# Editing an antibody Fv against a Nitrososphaeria archease domain protein

The target is an archease domain-containing protein from Nitrososphaeria, possibly a single domain of it: MFLDSVEYLDHMTDAYLRIRGQTMNEAFEYSAMGLVNIMYDIENIEKKQQIPIFAEGDELENLLFDWLDKILLMMLIDKVIFSKFKIEITFDESSNRYLLTGYGEGELVDISKHELKVEIKGITYHEMKILNYKDTNETIIEYIVDL

The starting binder is this antibody Fv: VH: EVQLVQSGPELKKPGASVKVSCKASGYTFKGDVINWVRQAPGQGLEWMGWIFPETGSPTYADDFKGRFVFSLDTSVSTAYLQISSLKAEDTAVYYCERQNPRANWGQGTLVTVSS VL: DIQVTQSPSSLSASVGDRVTITCITSTDMRYRINWYQQKPGKVPKLLISGNNKLQPGVPSRFSGSGSGTDFTLTISSLQPEDVATYYCLQDVFLYRTFGQGTKVEIK

Backbone model:
């Protein structure tokens, strides 16, 4: 299901992802799974622990950036990698921001088990898109990461 | 309305144990971490660690590995901090805290350790 | 562990003054610094999350800026009710680290 929902598009020195989800929540979940799979083989990541994750943004693109950047920092700094996510996106009227709450399932990097494929330098806003198609119940996310 | 209500102040002698409770209401308890934060008299805030109710797994800051134990009772939405072999330097206010989406702090529990 | 260093440790300023407090981290945090206020005898209160996201009900005279390893909390016009100790917090999932705090007083 994940592998059918994420495309890695040809983009010279960067990675370009296109995500298809049946809901906004699913599209965000798959966007993070796609990110992890750039750095590590996601099929080698066991669901040993559930790690809470929170993100927020003024607009959905800012939320997506905050979400993906947080996952990236957790991989780079905390050395935690994920094979699955379960999240909920809501709009908070009191702060006028989108909120993402939920968790990732994964484990600590073990260098004998998890080989780094390529290191991601950062998430970019360049070409970032979130498109909702209500008539087909489909959300498309596109984003670029610097390698 | 999110509330974190802590147990009352404790006066203990060195060598005793104490268990501080933090009862949560107004949100899905299993969905977010509970942090524990210490503040000794006249001192700053010190993060002790957190516990994730979904798994019951604690994470401790280095200085709090040993005598400090986090636990849960999810049936009553309550987190606990247990401190064993109390020392005078354990005298502090202990806070529980839920950080997201908005920080909610318990009122603090003063633990005083004196002979 | 990520080191978080606040400066100054204390300051004294007049009502209406611009006050700045700095927070320096040992690792690039992007924008992942929170600022807390603790008034005397009170529990801490979150003022700013994600470096510059003002929490509901927080006066607009408070702002956060910076990125990477250097972060600043600014009070544009100090008011008497702003007497407090201010803490920065680095908020990377597995570990959190408070700065030592900055005590702000009125002259």
């Amino acid at each position: 299901m994940f592998l059918d929902s994420v495309e890695y598009l040809d983009h010279m020195t960067d990675a370009y992802l296109r995500i298809r989800g049946q809901t906004m929540n699913e599209a965000f979940e798959y966007s993070a799974m796609g990110l992890v799979n750039i750095m590590y083989d996601i099929e080698n990541i066991e669901k040993k622990q559930q790690i809470p994750i929170f993100a927020e943004g003024d607009e959905l693109e800012n939320l997506l950036f905050d979400w993906l950047d947080k996952i990236l920092l957790m991989m780079l700094i905390d050395k935690v990698i994920f094979s699955k996510f379960k999240i909920e996106i809501t709009f908070d009227e009191s702060s006028n921001r989108y909120l993402l709450t939920g968790y990732g399932e994964g484990e600590l990097v073990d260098i004998s088990k998890h080989e780094l494929k390529v290191e991601i330098k950062g998430i970019t806003y360049h070409e970032m898109k979130i498109l909702n198609y209500k008539d087909t119940n489909e959300t498309i996310i596109e984003y670029i990461v610097d390698l | 309305e999110v509330q974190l209500v802590q147990s009352g102040p404790e006066l203990k002698k060195p060598g005793a144990s104490v268990k501080v409770s933090c009862k949560a209401s107004g949100y899905t308890f299993k969905g977010d971490v509970i942090n524990w934060v210490r503040q000794a008299p006249g001192q700053g805030l010190e993060w002790m660690g957190w516990i994730f109710p979904e798994t019951g797994s604690p994470t401790y800051a280095d200085d709090f590995k040993g005598r400090f134990v986090f636990s849960l009772d999810t049936s009553v939405s309550t987190a606990y901090l247990q401190i064993s072999s109390l020392k005078a330097e354990d005298t502090a206010v202990y806070y529980c805290e839920r950080q997201n989406p908005r920080a909610n702090w318990g009122q603090g529990t003063l633990v005083t350790v004196s002979s | 562990d990520i080191q978080v260093t606040q400066s100054p440790s204390s300051l004294s300023a007049s009502v209406g003054d611009r006050v700045t407090i700095t927070c320096i981290t040992s690792t690039d945090m992007r924008y992942r610094i929170n600022w807390y206020q603790q008034k005397p005898g009170k529990v801490p209160k979150l003022l700013i999350s994600g470096n510059n996201k003002l929490q509901p009900g927080v006066p607009s005279r408070f702002s956060g800026s910076g990125s990477g390893t250097d972060f600043t909390l600014t009070i544009s016009s100090l008011q008497p009710e702003d007497v407090a100790t201010y803490y920065c917090l680095q908020d990377v999932f597995l570990y959190r680290t408070f700065g030592q705090g900055t005590k702000v007083e009125i002259k």

Numbering is sequential along each chain and follows no antibody scheme. The site has two parts. VH lies mainly against the target's strands, around Q50, P52, F54, L99 and Y103. VL faces a helical stretch of the target, where acidic D66, D69 and D78 mix with basic K70 and hydrophobic L73 and I77.

However plausible they look, all structures and outcomes here are computed, not measured. Each variant is made from the best design so far, called the reference, and compared with it.

## VL S49D

The VL S49D variant is predicted to perform on par with the reference. This framework serine only grazes target E56, and aspartate puts a negative charge beside that glutamate. A new contact between VL F93 and target K70 may offset any repulsion. The edit is not kept.

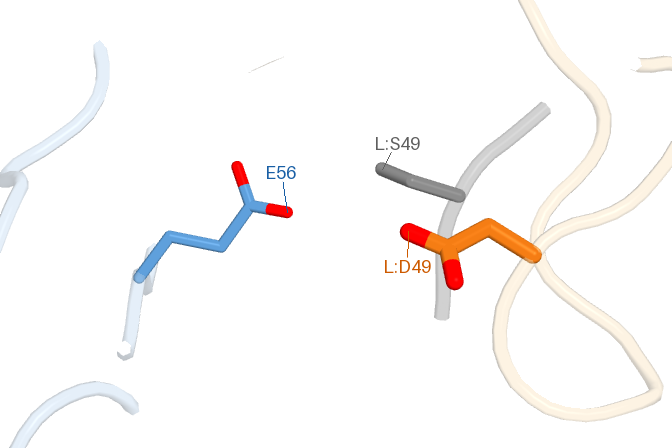
VL S49D is shown with the old side chain in gray, the new one in orange and target E56 in blue. Only one of the repeated predictions is pictured each time, with dashes for its possible hydrogen bonds; the text counts only contacts that most of the models share.

## VL R30V

For VL R30V, the computed verdict is an impaired binder. The CDR-L1 arginine forms a salt bridge with target D69 and rests against L73, while valine makes no lasting contact. VL M29 picks up target I77, but VH P101 loses target F54. Valine probably lacks both the reach and the charge for this spot, and arginine stays.

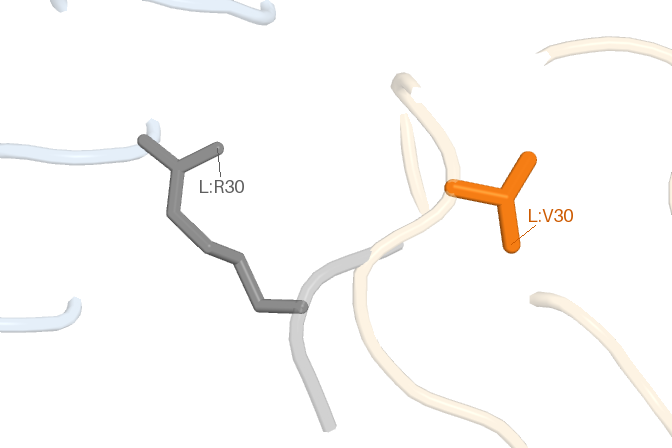
VL R30V is shown with the old binder laid onto the new pose.

## VL R30N

VL R30N is predicted to be detrimental to binding. Asparagine also gives up target D69 and L73, and VH P101 again leaves target F54. A short, neutral amide apparently cannot stand in for arginine, even though it can form hydrogen bonds. The reference is unchanged.

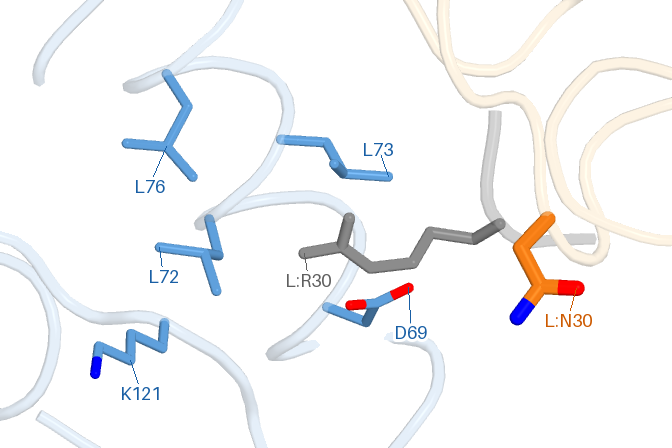
VL R30N is shown with target D69, L72, L73, L76 and K121.

## VL M29R

With VL M29R present, the binder's hold is expected to loosen. Neither side chain has a steady target contact, so the interface does not explain the result. A charge here might disturb the shape of CDR-L1, but that is a guess. Methionine stays.

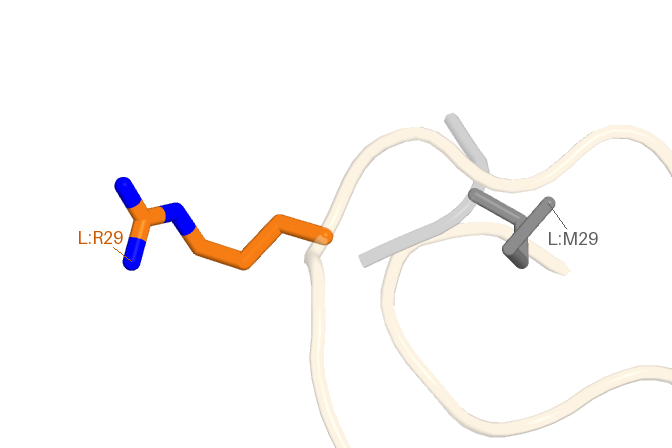
VL M29R is shown with the old binder superimposed on the new pose.

## VL D28T

The VL D28T variant performs worse than the reference in the prediction. Aspartate and threonine both just brush target I77 from CDR-L1, which leaves the cause unclear. The edit is dropped.

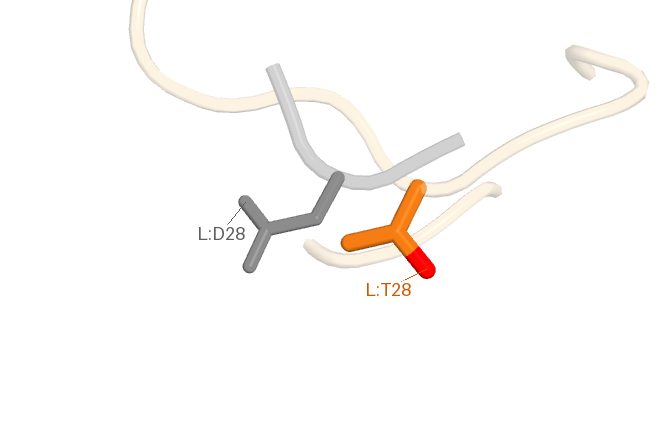
The close-up shows the VL D28T edit.

## VL Y31K

The predicted verdict on VL Y31K is an equivalent binder. The CDR-L1 tyrosine only skims target D66 and D69. Lysine could in principle pair with those acids, but it settles on neither, so a nearby opposite charge does not guarantee a salt bridge. Tyrosine stays.

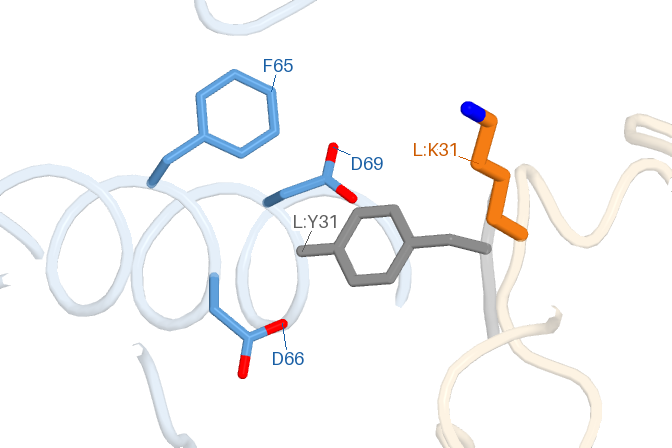
VL Y31K is shown with target F65, D66 and D69.

## VL K53N

Applied to this binder, VL K53N is predicted to benefit binding. The CDR-L2 lysine lies against target R97, another positive side chain, whereas asparagine touches it only lightly. The gain plausibly comes from removing a charge beside that arginine. This variant becomes the reference.

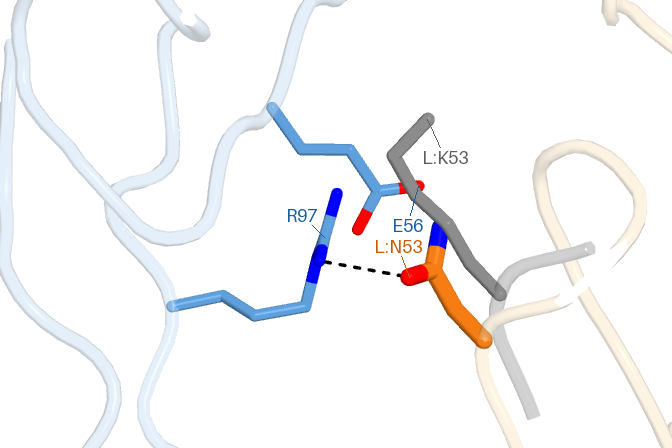
VL K53N is shown with target E56 and R97.

## VH F52L

With VH F52L in place, the modelled grip holds steady. The CDR-H2 phenylalanine sits against target P52 and Y103, and leucine retains only Y103. Elsewhere, the VL D91 backbone gains a hydrogen bond to target K70, and VL L94 loses target V80. A smaller hydrophobic residue seems adequate, but it is not carried forward.

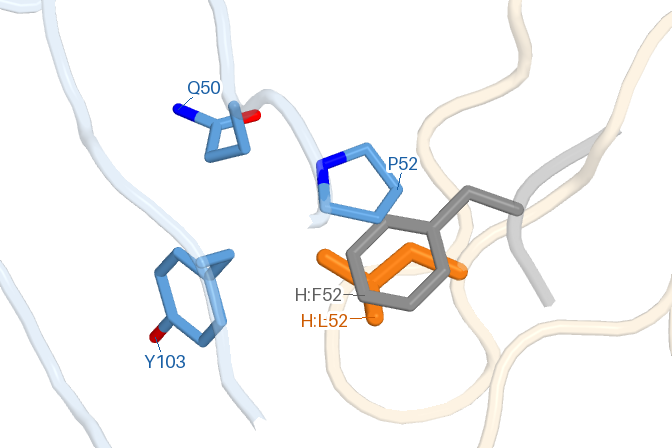
VH F52L is shown with target Q50, P52 and Y103.

## VH S57A

The VH S57A variant is computed to match the reference. This CDR-H2 position makes no regular target contact with either side chain, so the hydroxyl appears dispensable. VL L94 again loses target V80 without evident cost. Serine stays.

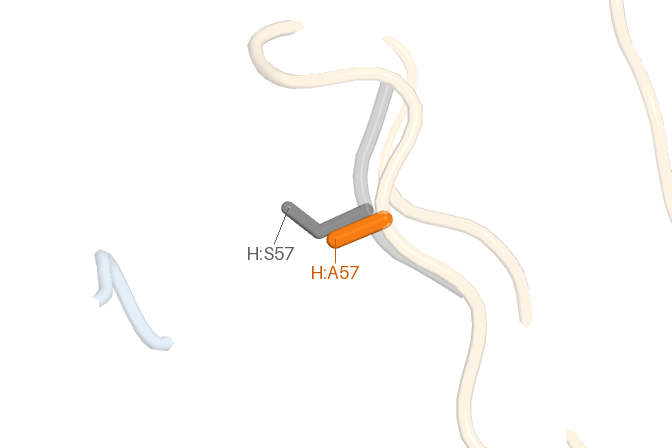
The close-up shows the VH S57A edit.

## VL R32G

For VL R32G, the predicted verdict is a severely impaired binder. This CDR-L1 arginine forms salt bridges with target D66 and D69 and hydrogen bonds to the D66 backbone. It also lies along target K70 and L73, despite sharing the lysine's charge.

Glycine loses all of this, and the pose shifts. VL Y31 finds target D69 and K70, but VH P101 and R102 let go of target L99, D92 and S94. The missing side chain probably helps seat the whole Fv. The edit is rejected.

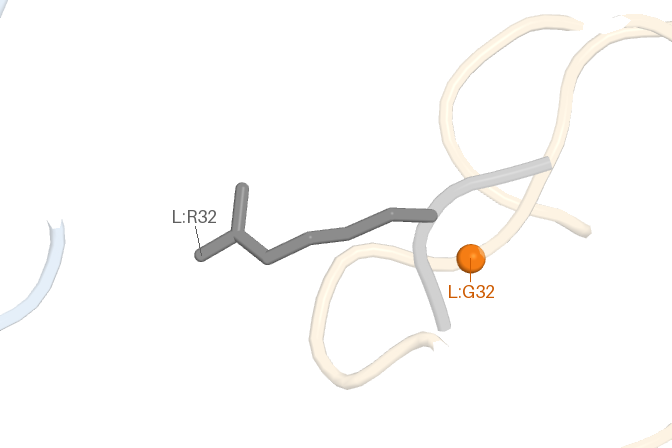
VL R32G is shown with the old binder laid onto the new pose.

## VL N53F

VL N53F is predicted to be neutral for binding. Like asparagine, phenylalanine makes only glancing contact with target R97. Since such different uncharged residues fare alike, the earlier gain more likely comes from losing lysine than from anything special about the amide. Asparagine stays.

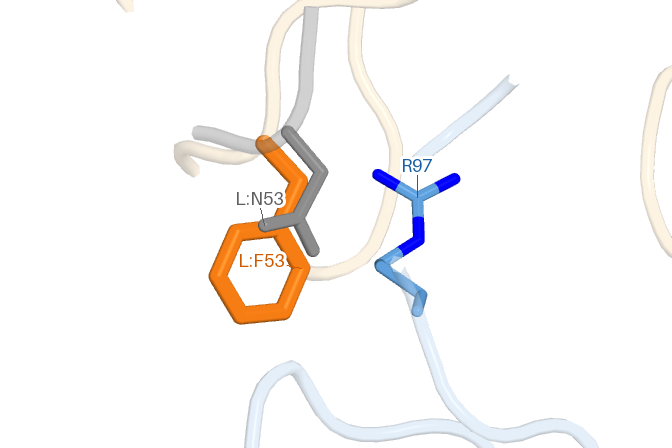
VL N53F is shown with target R97.

## VH R102K

With VH R102K, the binder's hold is expected to stay about the same. The CDR-H3 arginine forms a salt bridge with target D92 and a hydrogen bond with S94, while lysine merely grazes S94. These polar links seem to add little, perhaps because water competes for them. The reference keeps arginine.

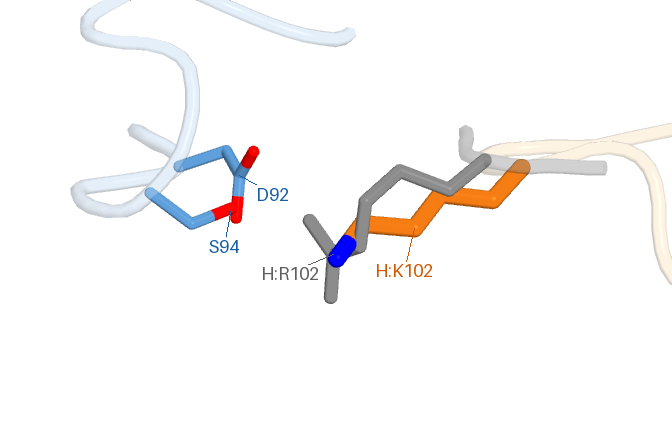
VH R102K is shown with target D92 and S94.

## VL R32S

The VL R32S variant is predicted to perform far worse than the reference. Serine retains none of arginine's contacts with target D66, D69, K70 and L73. VL Y31 also loses target D66, and VH R102 loses its salt bridge to target D92. Like glycine, serine looks too small to reach the helix, and it is discarded.

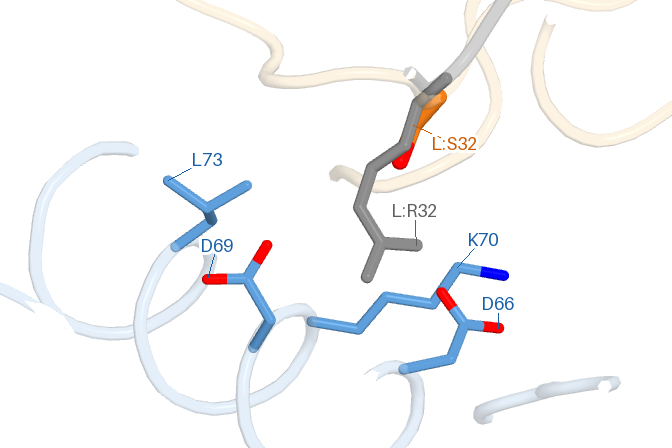
VL R32S is shown with target D66, D69, K70 and L73.

## VL R32L

The computed verdict on VL R32L is an equivalent binder. Of arginine's partners, leucine keeps only target L73, and the surrounding contacts rearrange. VL Y31 moves its hydrogen bond from target D66 to D69 and leans on L73, while VL V92 meets target D78. VL R30 loses its salt bridge to target D69, and VH R102 its hydrogen bond to target S94.

Positive charge thus appears optional at VL position 32 if the side chain is big enough to rest on the helix. The reference is unchanged.

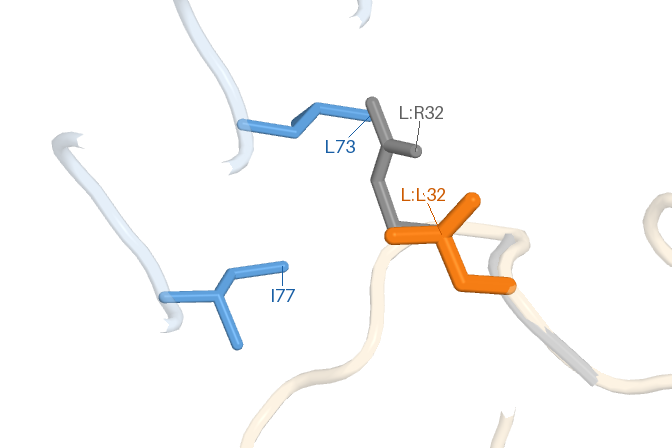
VL R32L is shown with target L73 and I77, with the old binder laid onto the new pose.

## VL R32H

Applied to the reference, VL R32H is predicted to improve binding. Histidine gives up arginine's salt bridges but hydrogen bonds to target D69 and stays against K70. VL V92 also gains target K70, while VL L94 loses target V80.

Histidine is mostly uncharged at neutral pH. It probably offers enough bulk, plus a polar bond that leucine cannot make, without arginine's repulsion of target K70. This variant, which also carries VL K53N, becomes the reference.

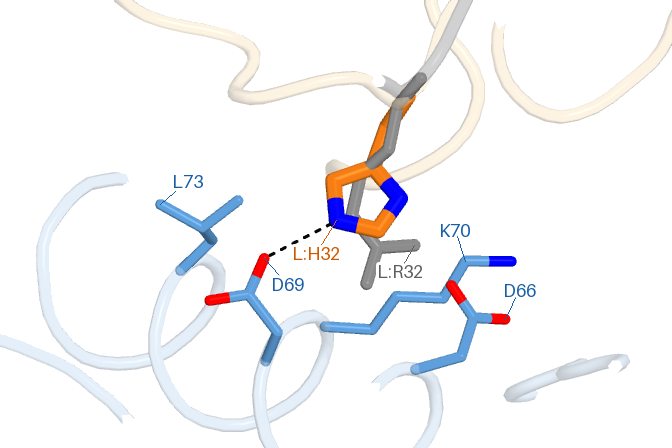
VL R32H is shown with target D66, D69, K70 and L73.

## VL R30V alongside VL H32

With VL R30V in this background, the modelled hold loosens sharply. Valine again forfeits the salt bridge to target D69 and the packing against L73. VL M29 replaces VL T27 against target I77, and VL Y31 loses target D66. The penalty is larger than before, possibly because VL R30 is now the loop's only arginine facing the acidic patch. It stays.

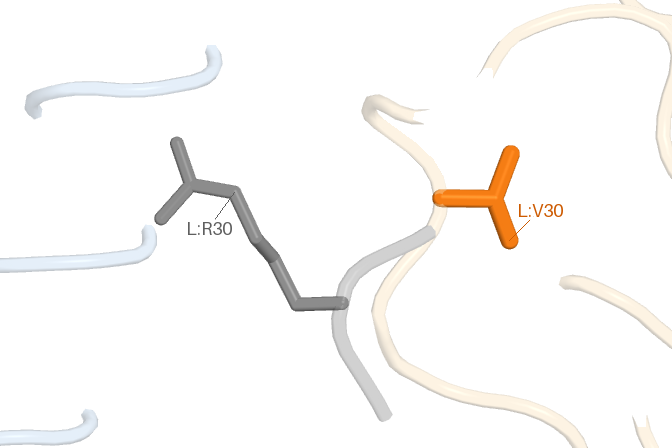
VL R30V is shown with the old binder overlaid on the new pose.

## VH N100W

The VH N100W variant comes out level with the reference in the prediction. The CDR-H3 asparagine contacts target F54. Tryptophan spreads over target F54, A55, E56, L99 and T101, and hydrogen bonds to T101. The contacts do not explain why this wider footprint brings no gain, and the edit is not kept.

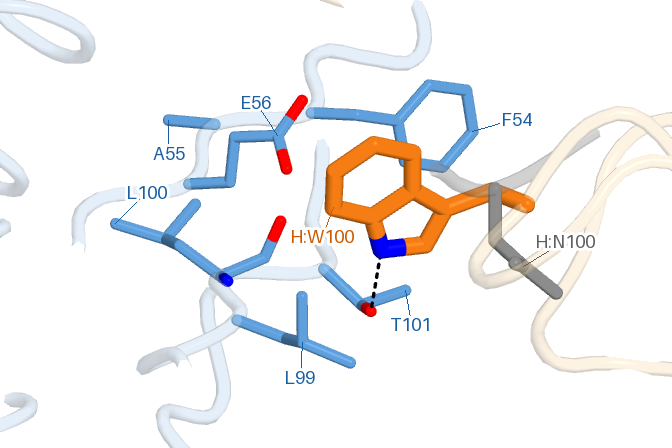
VH N100W is shown with target F54, A55, E56, L99, L100 and T101.

## The final design: VL K53N and VL R32H

The best design carries VL K53N and VL R32H: VH: EVQLVQSGPELKKPGASVKVSCKASGYTFKGDVINWVRQAPGQGLEWMGWIFPETGSPTYADDFKGRFVFSLDTSVSTAYLQISSLKAEDTAVYYCERQNPRANWGQGTLVTVSS VL: DIQVTQSPSSLSASVGDRVTITCITSTDMRYHINWYQQKPGKVPKLLISGNNNLQPGVPSRFSGSGSGTDFTLTISSLQPEDVATYYCLQDVFLYRTFGQGTKVEIK

It is predicted to bind far better than the start, and its interface is modelled with confidence. In this final model, VL N53 also hydrogen bonds to target R97.

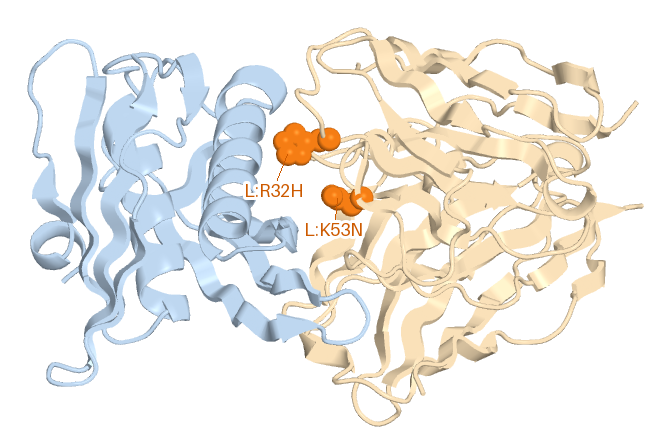
The final complex is shown with the target in pale blue, the binder in pale orange and the side chains that differ from the start as orange spheres.

## What this target wants from a binder

The predictions are most sensitive where CDR-L1 meets the target's helix. At VL position 30 they favor arginine, which is long enough to reach target D69 and L73. At VL position 32 they favor a substantial side chain, and the best tried is histidine, which can bond to target D69 while remaining neutral beside K70. At VL position 53, next to target R97, they favor an uncharged residue.

On the strands, VH V33, W50, F52, N100 and P101 cover target P52, F54, L99 and Y103, suggesting a need for mostly hydrophobic packing. VL V92, F93 and L94 add similar packing around target L73, I77 and I51, though those positions are untested. None of the VH edits tried changes predicted binding appreciably, even one that adds contacts.

The predictions argue against short side chains at VL position 30, glycine or serine at VL position 32, and lysine at VL position 53. They also favor leaving VL D28 and M29 alone, even though these make little direct contact with the target.